# Designing a minibinder against a bacterial TPR repeat protein

How can a small protein cover a patch of greasy side chains while also accommodating the charges around it? That is the problem at this site on a bacterial TPR repeat-containing protein, where helical methionines lie beside acids, arginines and loop backbone. The binding changes described here are a computational model's predictions, as are the structures, and none has been observed.

Target sequence: MAELPDSIYGEIKRLCAVGDEHAERQAYPNAVASYWAAWDLLPEPKTEWNAATWILVAIGDANYLGEDYVAGRDNLSYAMRCPGAIGNPFIHLRLGQCQFEIGNFERAADELMRAYMGEGREIFDEDDPKYFQFLASRATDIQ

Starting binder, 63 residues: KKSKEIDVKNSKEGKKAIEKVLEKLSEEIKKNPIFVKIAELDEFKYILIKIGNFVFQFKFEKD

Predicted structure:
Amino acid sequence: MAELPDSIYGEIKRLCAVGDEHAERQAYPNAVASYWAAWDLLPEPKTEWNAATWILVAIGDANYLGEDYVAGRDNLSYAMRCPGAIGNPFIHLRLGQCQFEIGNFERAADELMRAYMGEGREIFDEDDPKYFQFLASRATDIQ
Amino acid sequence: KKSKEIDVKNSKEGKKAIEKVLEKLSEEIKKNPIFVKIAELDEFKYILIKIGNFVFQFKFEKD
């Protein structure tokens, strides 16, 4: 995997930091806008960079926190094309939560199970207990 | 960015990429314990296998 030029990498990090500041203030649409600006700096093909994964996950996380579950589902699904995404417990968790909120319960269960398989019950501890309760109602051999 | 419409089925580049992954995996197997987790969801069985930095997840019907 090639490395990004330092100037592009630095500006991506700066825009993502701005996005993070917005997210900390619960200004999720502004956070998403800053993250998309960072995405626009990626050279083509954009999905081959490690940074592509970070940026899309940040967008999907902000979508989820801002209750835009359709956007979160779409962006986190797209992140699965990027390096290191498949099997990443947090990405599966957020995608599963978005699918749950949309009502796609079969996909939600699959994604939440993948998050559980990768990191265990603890990945669910910071969020509404309903997600793990949902998974536990359908799965066996989980704790 | 170069290029490649690689015919993945038989491409020399595809075979080299696979061989590289297998070499790295072989090194990880020598250095690290293998962790296996199994769980069930509906009619499916999920298996995770972790060897160092390599993680494999499988989903298949219990039948």

The binder begins with Ala39, Leu41, Tyr46 and Leu48 against the hydrophobic patch around target Met113 and Met117. Its Asp42 and Lys59 form salt bridges with target Arg138 and Asp110, respectively. Each design changes the running best, initially this starting binder, and is compared with it. Residues belong to the binder unless marked as the target's.

## The sheet and its first strand

Q: How does Lys1Arg + Glu40Asp + Leu48Tyr compare with the start?

A: It scores below the start and is dropped. Lys1, at the N-terminus, has no lasting contact, Glu40 in strand 2 pairs its backbone with target Thr140, and Leu48 in strand 3 rests on target Met117. A bulkier, more polar tyrosine may fit poorly there, but the variant cannot be placed reliably, so this is conjecture.

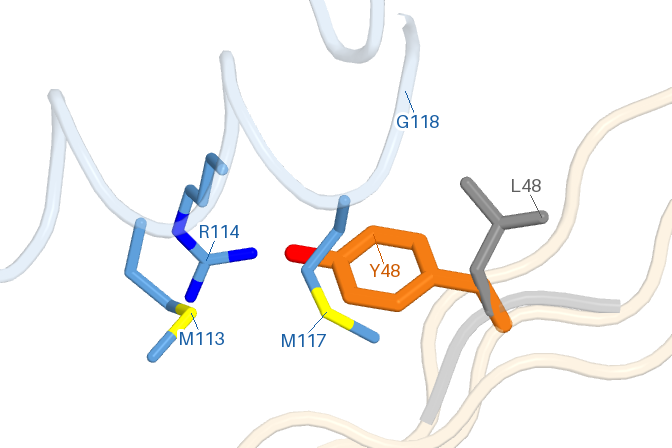
Leu48Tyr overlaid on the earlier pose near target Met113, Arg114 and Met117, with the old side chain gray, the new one orange and target residues blue. These views use one predicted model apiece and draw its polar contacts as dashes; a bond that most other predictions lack is treated as absent in the text.

Q: What does Ser3Asn do in strand 1?

A: The predicted effect is neutral, and Ser3 stays. The serine has no persistent target contact to lose, although the variant's binding position is too uncertain to show what asparagine does.

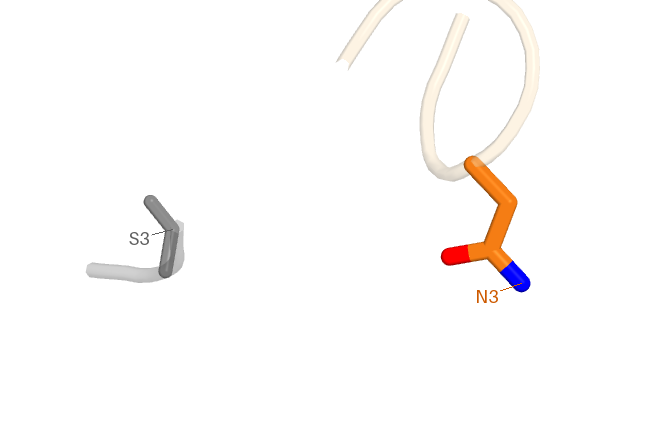
Ser3Asn overlaid on the earlier pose, with no target residue close enough to draw.

Q: How does Phe35Tyr + Glu40Asp + Gln57Leu fare?

A: The calculation favors it, making it the running best. In strand 4, Gln57 only grazes the target, whereas Leu57 lies against target Arg114 and Met117, plausibly a better match for their nonpolar portions. Asp40 keeps the backbone bond to target Thr140, though it sits near the like charge of target Asp141. Position 35 in strand 2 stays out of contact, and Ser3 gains a hydrogen bond to the backbone of target Ile86. No single change can claim the gain.

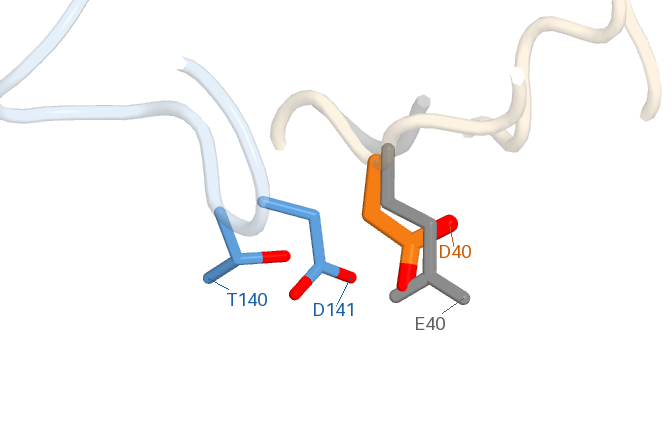
Glu40Asp beside target Thr140 and Asp141.

Q: What follows from shortening a strand 1 acid with Glu5Asp?

A: The design scores level with the running best, so Glu5 stays. A faint contact with target Ile86 disappears, as does the Ser3 hydrogen bond. Neither seems to contribute much at this stage.

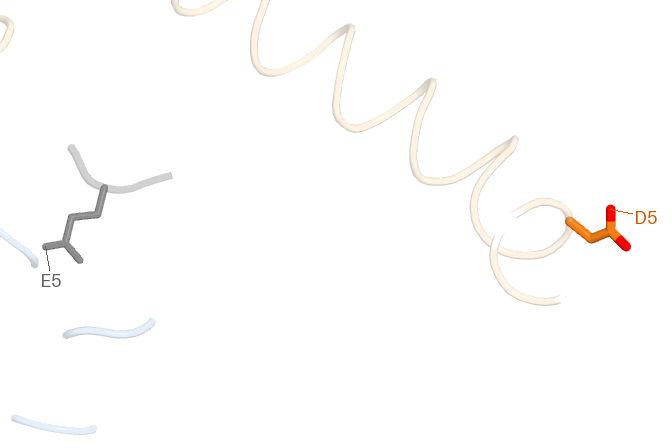
Glu5Asp with the old binder overlaid on the new pose and no target residue close enough to draw.

## The hydrophobic patch and its charged border

Q: What is the effect of Lys24Leu + Leu41Thr + Ile51Val?

A: It is predicted to stabilize the complex greatly, and all three changes carry forward. Leu41 in strand 2 nestles among target Ala109, Met113, Arg138 and Ala139, while the smaller Thr41 hardly reaches them. The Asp42 salt bridge and Ser3 hydrogen bond also go. However, Glu5 now hydrogen bonds to target His92 and the Gly87 backbone, and leans on target Arg114.

Positions 24 in the helix and 51 in strand 3 stay clear of the target. They might act through the binder's fold, but the contacts do not reveal which change helps.

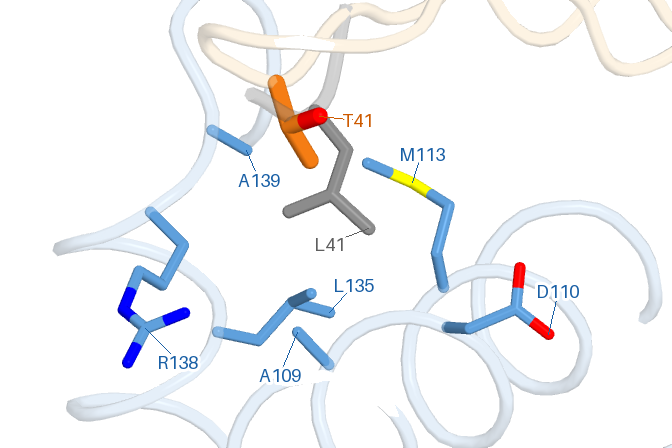
Leu41Thr among target Ala109, Met113, Arg138 and Ala139.

Q: Where does Asp42Gly + Leu57Ala + Lys59Arg land?

A: It lands far below the running best and is discarded, with no dependable model of the complex. Alanine has little bulk to replace Leu57 against target Arg114 and Met117. Glycine may loosen the loop at 42, and arginine reshapes the strand 4 partner of target Asp110. Any of these could contribute.

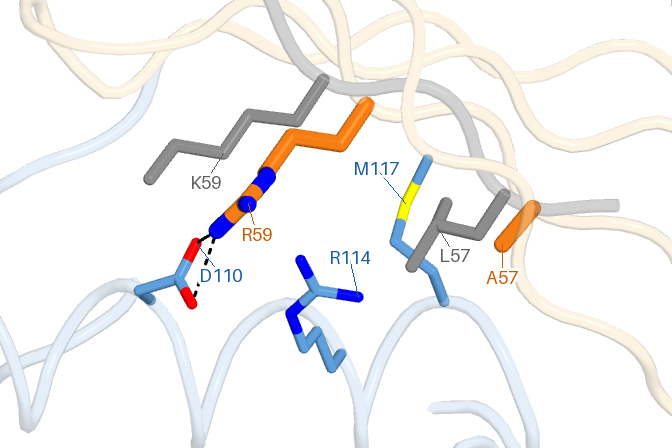
Lys59Arg and Leu57Ala near target Asp110, Arg114 and Met117.

Q: Each change in Asp7Glu + Asp42Glu + Lys59Arg preserves charge. What is the result?

A: The predicted effect is negative, and the changes are dropped. Position 7 in strand 1 still bridges to target Arg114, and position 42 still just brushes target Arg138. Arg59 keeps the salt bridge to target Asp110 but loses lysine's close packing there, while Glu43 now lies near target Glu106, a like charge. Geometry may matter as well as charge.

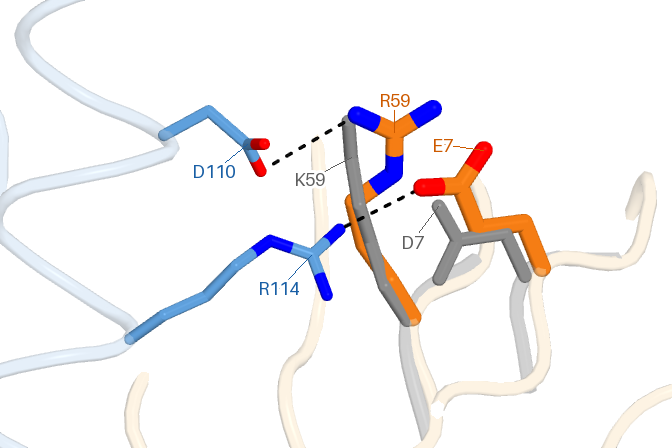
Lys59Arg and Asp7Glu near target Asp110 and Arg114.

Q: How does the calculation treat Ile38Trp + Asp40Val + Leu57Ile?

A: It strongly disfavors the design, which is set aside. Ile38 in strand 2 only skims target Met117, and tryptophan adds much bulk there. Valine and isoleucine branch close to the backbone, which could disturb the pairing with target Thr140 or the fit against target Arg114 and Met117. With no trustworthy pose, these remain guesses.

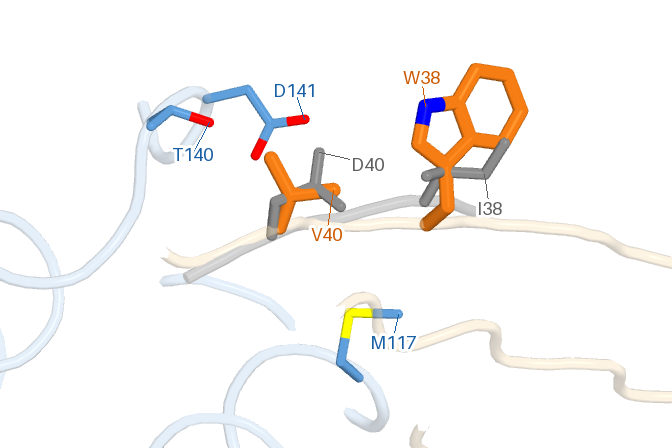
Asp40Val and Ile38Trp near target Met117, Thr140 and Asp141.

Q: What happens with Asp40Phe + Leu48Val + Lys59Ala?

A: The predicted effect is strongly negative, so the running best stands. Phe40 keeps the backbone bond and removes the like charge near target Asp141, and Val48 still meets target Met117. Ala59, however, cannot form the salt bridge to target Asp110, a likely cost. Elsewhere, the Lys37 hydrogen bond moves from the backbone of target Tyr116 to its side chain.

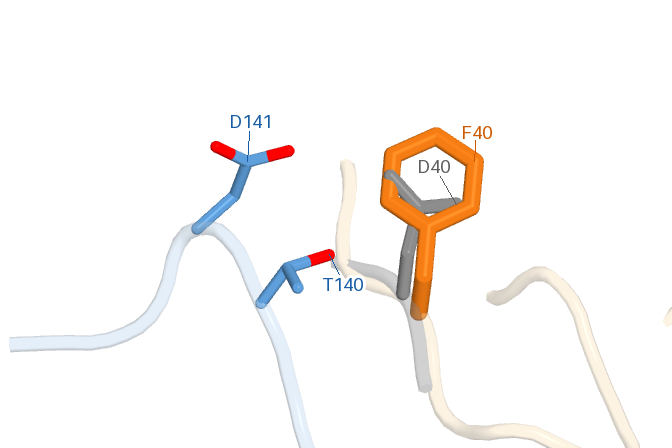
Asp40Phe beside target Thr140 and Asp141.

Q: How does Lys37Gln + Tyr46Lys + Leu57Ile compare?

A: It scores far below the running best and is not kept. Lys37 in strand 2 bonds to the backbone of target Tyr116. Tyr46 in strand 3 covers both target methionines while hydrogen bonding to target Asp110. Lysine at 46 would put a charge on that greasy surface, and position 57 changes shape too, but the variant's placement is too doubtful to confirm a cause.

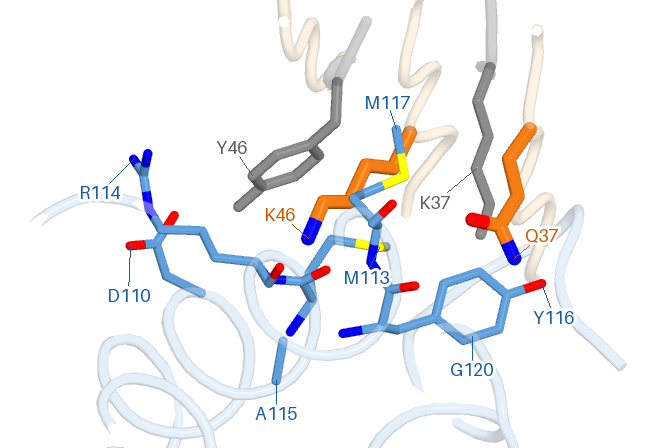
Lys37Gln and Tyr46Lys overlaid on the earlier pose near target Asp110, Met113, Tyr116 and Met117.

## Strand 2 and its neighbors

Q: What does Thr41Leu do on its own?

A: It is predicted to stabilize the complex and becomes the running best. Where threonine makes only glancing contact, leucine again fills the space among target Ala109, Met113, Arg138 and Ala139, and Asp42 regains its salt bridge to target Arg138. This spot appears to prefer the larger, nonpolar side chain. The earlier large gain therefore probably comes from Lys24Leu, Ile51Val or both, despite Leu41Thr.

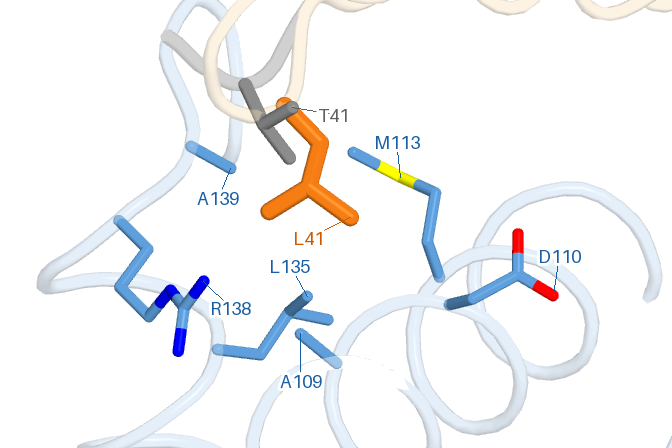
Thr41Leu among target Ala109, Met113, Arg138 and Ala139.

Q: What is predicted for Lys37Arg + Ala39Leu + Asp40Thr, all in strand 2?

A: The complex is predicted to be greatly destabilized, and the design is dropped. Ala39 sits directly against target Met113, so leucine could crowd it and disturb the adjacent backbone pairing with target Thr140. Arginine also alters the group facing target Tyr116. No reliable pose is available to test either idea.

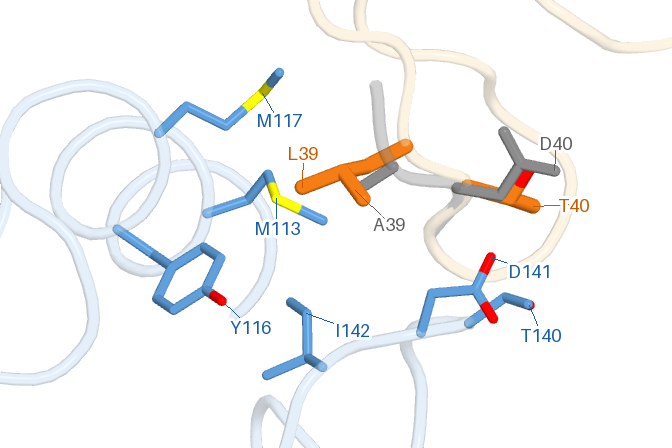
Ala39Leu and Asp40Thr near target Met113, Met117, Thr140 and Asp141.

Q: How does Asp7Ser + Lys37Arg + Leu41Phe fare?

A: It is heavily disfavored by the calculation and left behind. Ser7 reduces the salt bridge with target Arg114 to a hydrogen bond. Arg37 bonds to the backbone of target Met117 instead of Tyr116. Phe41 keeps leucine's partners and adds target Leu135, but Ala39 loses its fit against target Met113. The extra reach evidently does not compensate for the combined disruption.

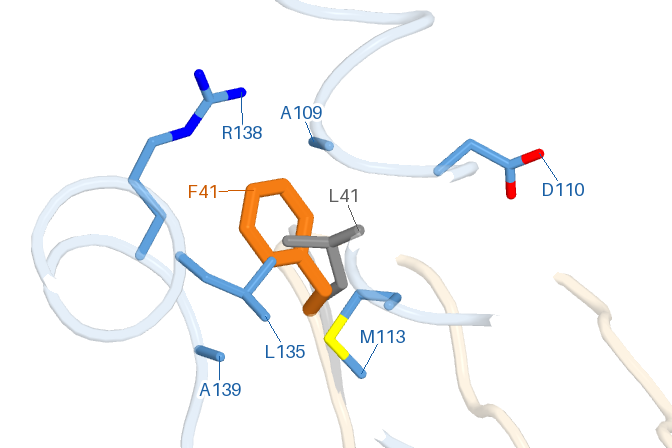
Leu41Phe among target Ala109, Met113, Leu135, Arg138 and Ala139.

## The polar rim

Q: What comes of Ser3Ala + Ile38Lys + Lys59Tyr?

A: It scores well below the running best and is rejected. Positions 3 and 38 stay marginal, before and after. Tyr59 gives up the salt bridge and scarcely meets target Asp110 or Arg114, while Glu5 loses its bond to the backbone of target Gly87. These lost polar links are plausible causes.

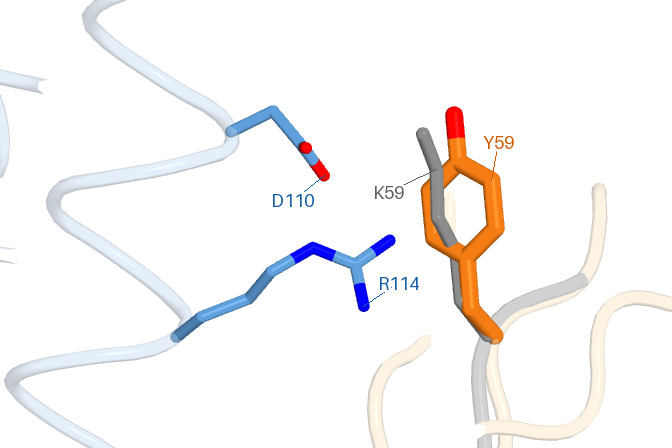
Lys59Tyr near target Asp110 and Arg114.

Q: What is the effect of Glu5Asp + Asp40His + Lys59Asn?

A: The predicted effect is sharply negative, and nothing carries forward. Asp5 keeps a salt bridge to target Arg114 but appears too short for glutamate's hydrogen bonds to target Gly87 and His92, which were absent when this change was neutral. Asn59 trades the salt bridge with target Asp110 for a hydrogen bond to target Arg114. His40 gains a bond to target Asp141 without rescuing the design.

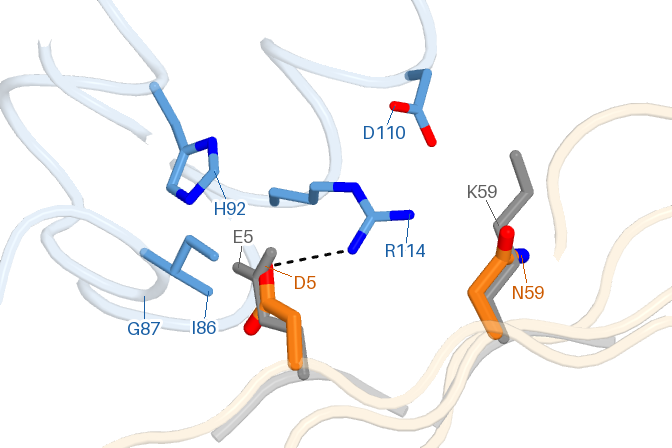
Glu5Asp and Lys59Asn near target Gly87, His92, Asp110 and Arg114.

Q: How does Ala39Ser + Asp40Met + Lys59Leu score?

A: It falls far below the running best and is discarded. Its binding position is unresolved, but leucine cannot replace the charge pairing with target Asp110, and serine would bring a hydroxyl to target Met113. Methionine at 40 could in principle keep the backbone bond.

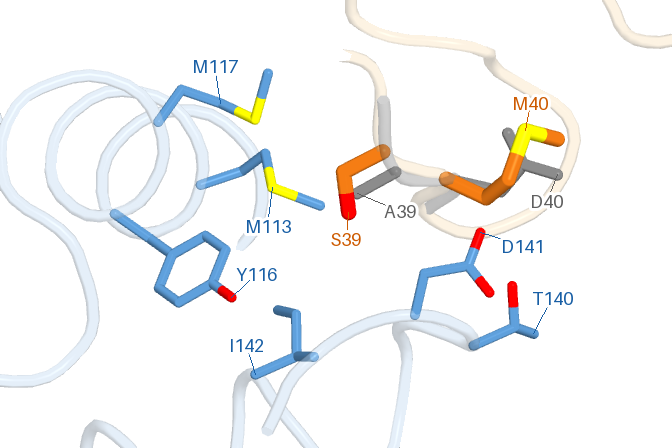
Ala39Ser and Asp40Met near target Met113, Met117, Thr140 and Asp141.

Q: What does the calculation make of Ser3Leu + Asp40Asn + Tyr46Trp?

A: It disfavors the design, leaving the running best in place. Leu3 settles against target Gly87, and Asn40 replaces the like charge near target Asp141 with a hydrogen bond. Trp46 spreads over target Asp110, Met113, Arg114 and Met117 but loses tyrosine's hydrogen bond to Asp110. That loss, along with Ala39 leaving target Met113, may outweigh the gains.

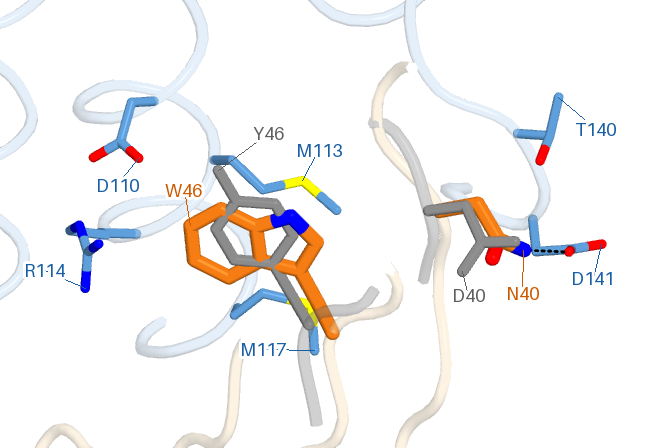
Tyr46Trp and Asp40Asn near target Asp110, Met113, Met117 and Asp141.

Q: Where does Glu5Arg + Asp40Met + Asp42Pro stand?

A: It is predicted to destabilize the complex and is not adopted. Arg5 turns attraction to target Arg114 into likely repulsion and loses the hydrogen bonds to target Gly87 and His92. Pro42 gives up the salt bridge to target Arg138, while Met40 keeps the backbone pairing. Both target arginines thus lose an acidic partner, which may explain the decline.

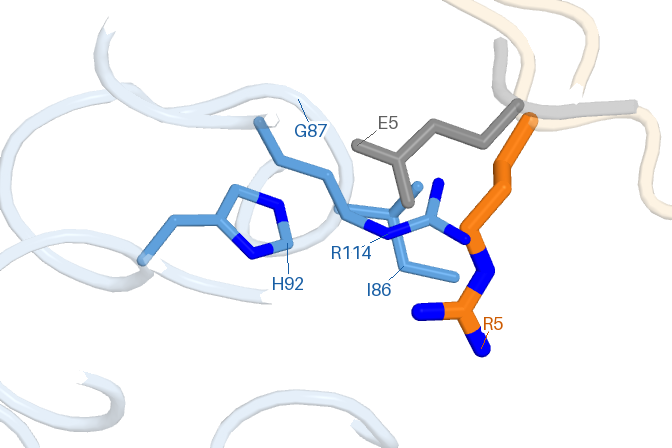
Glu5Arg near target Ile86, Gly87, His92 and Arg114.

Q: What does Ser3Asn do in the present running best?

A: The predicted effect is strongly negative, so Ser3 stays. Serine lightly brushes target Ile86 and Gly87, asparagine keeps no contact, and Glu5 loses its hydrogen bond to target His92. The change may unsettle strand 1, now more engaged than when the same change was neutral, though these contacts only partly explain so large an effect.

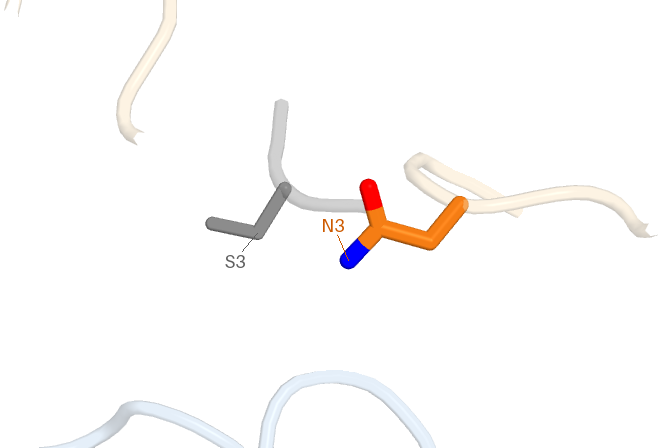
Ser3Asn with the old binder overlaid on the new pose and no target residue close enough to draw.

## What this target wants from a binder

The overall best is the design produced by Thr41Leu. It differs from the start by Lys24Leu + Phe35Tyr + Glu40Asp + Ile51Val + Gln57Leu and scores far above it, with a confidently predicted interface.

Final binder: KKSKEIDVKNSKEGKKAIEKVLELLSEEIKKNPIYVKIADLDEFKYILIKVGNFVFLFKFEKD

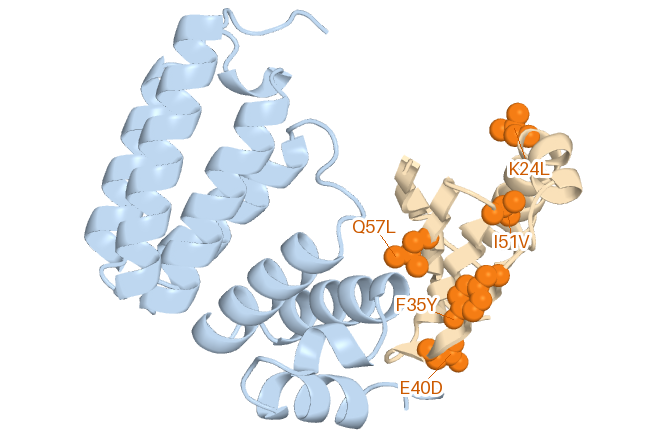
The final complex, with the target pale blue, the binder pale orange and side chains that differ from the start as orange spheres.

The predictions favor a closely fitted nonpolar center over target Met113 and Met117: a small Ala39, leucines at 41, 48 and 57, and Tyr46, whose hydroxyl also reaches target Asp110. Leucine over threonine at 41 is shown by a single change, whereas most other preferences are inferred from combinations.

Around that center, they favor complementary charges of suitable length. Glu5 and Asp7 meet target Arg114, with Glu5 also reaching target Gly87 and His92. Asp42 meets target Arg138, Lys59 meets target Asp110, and Lys37 bonds to the backbone of target Tyr116. Position 40 pairs with target Thr140 through its backbone, which many side chains allow, so its ideal residue is unsettled. Leu24 and Val51 are worth keeping together, although neither touches the target.

The predictions argue against asparagine at 3 once strand 1 is engaged. More tentatively, they disfavor replacing Lys59, shortening Glu5 or reversing its charge, and adding bulk or polarity to the center, where touching more of the target does not by itself improve predicted binding.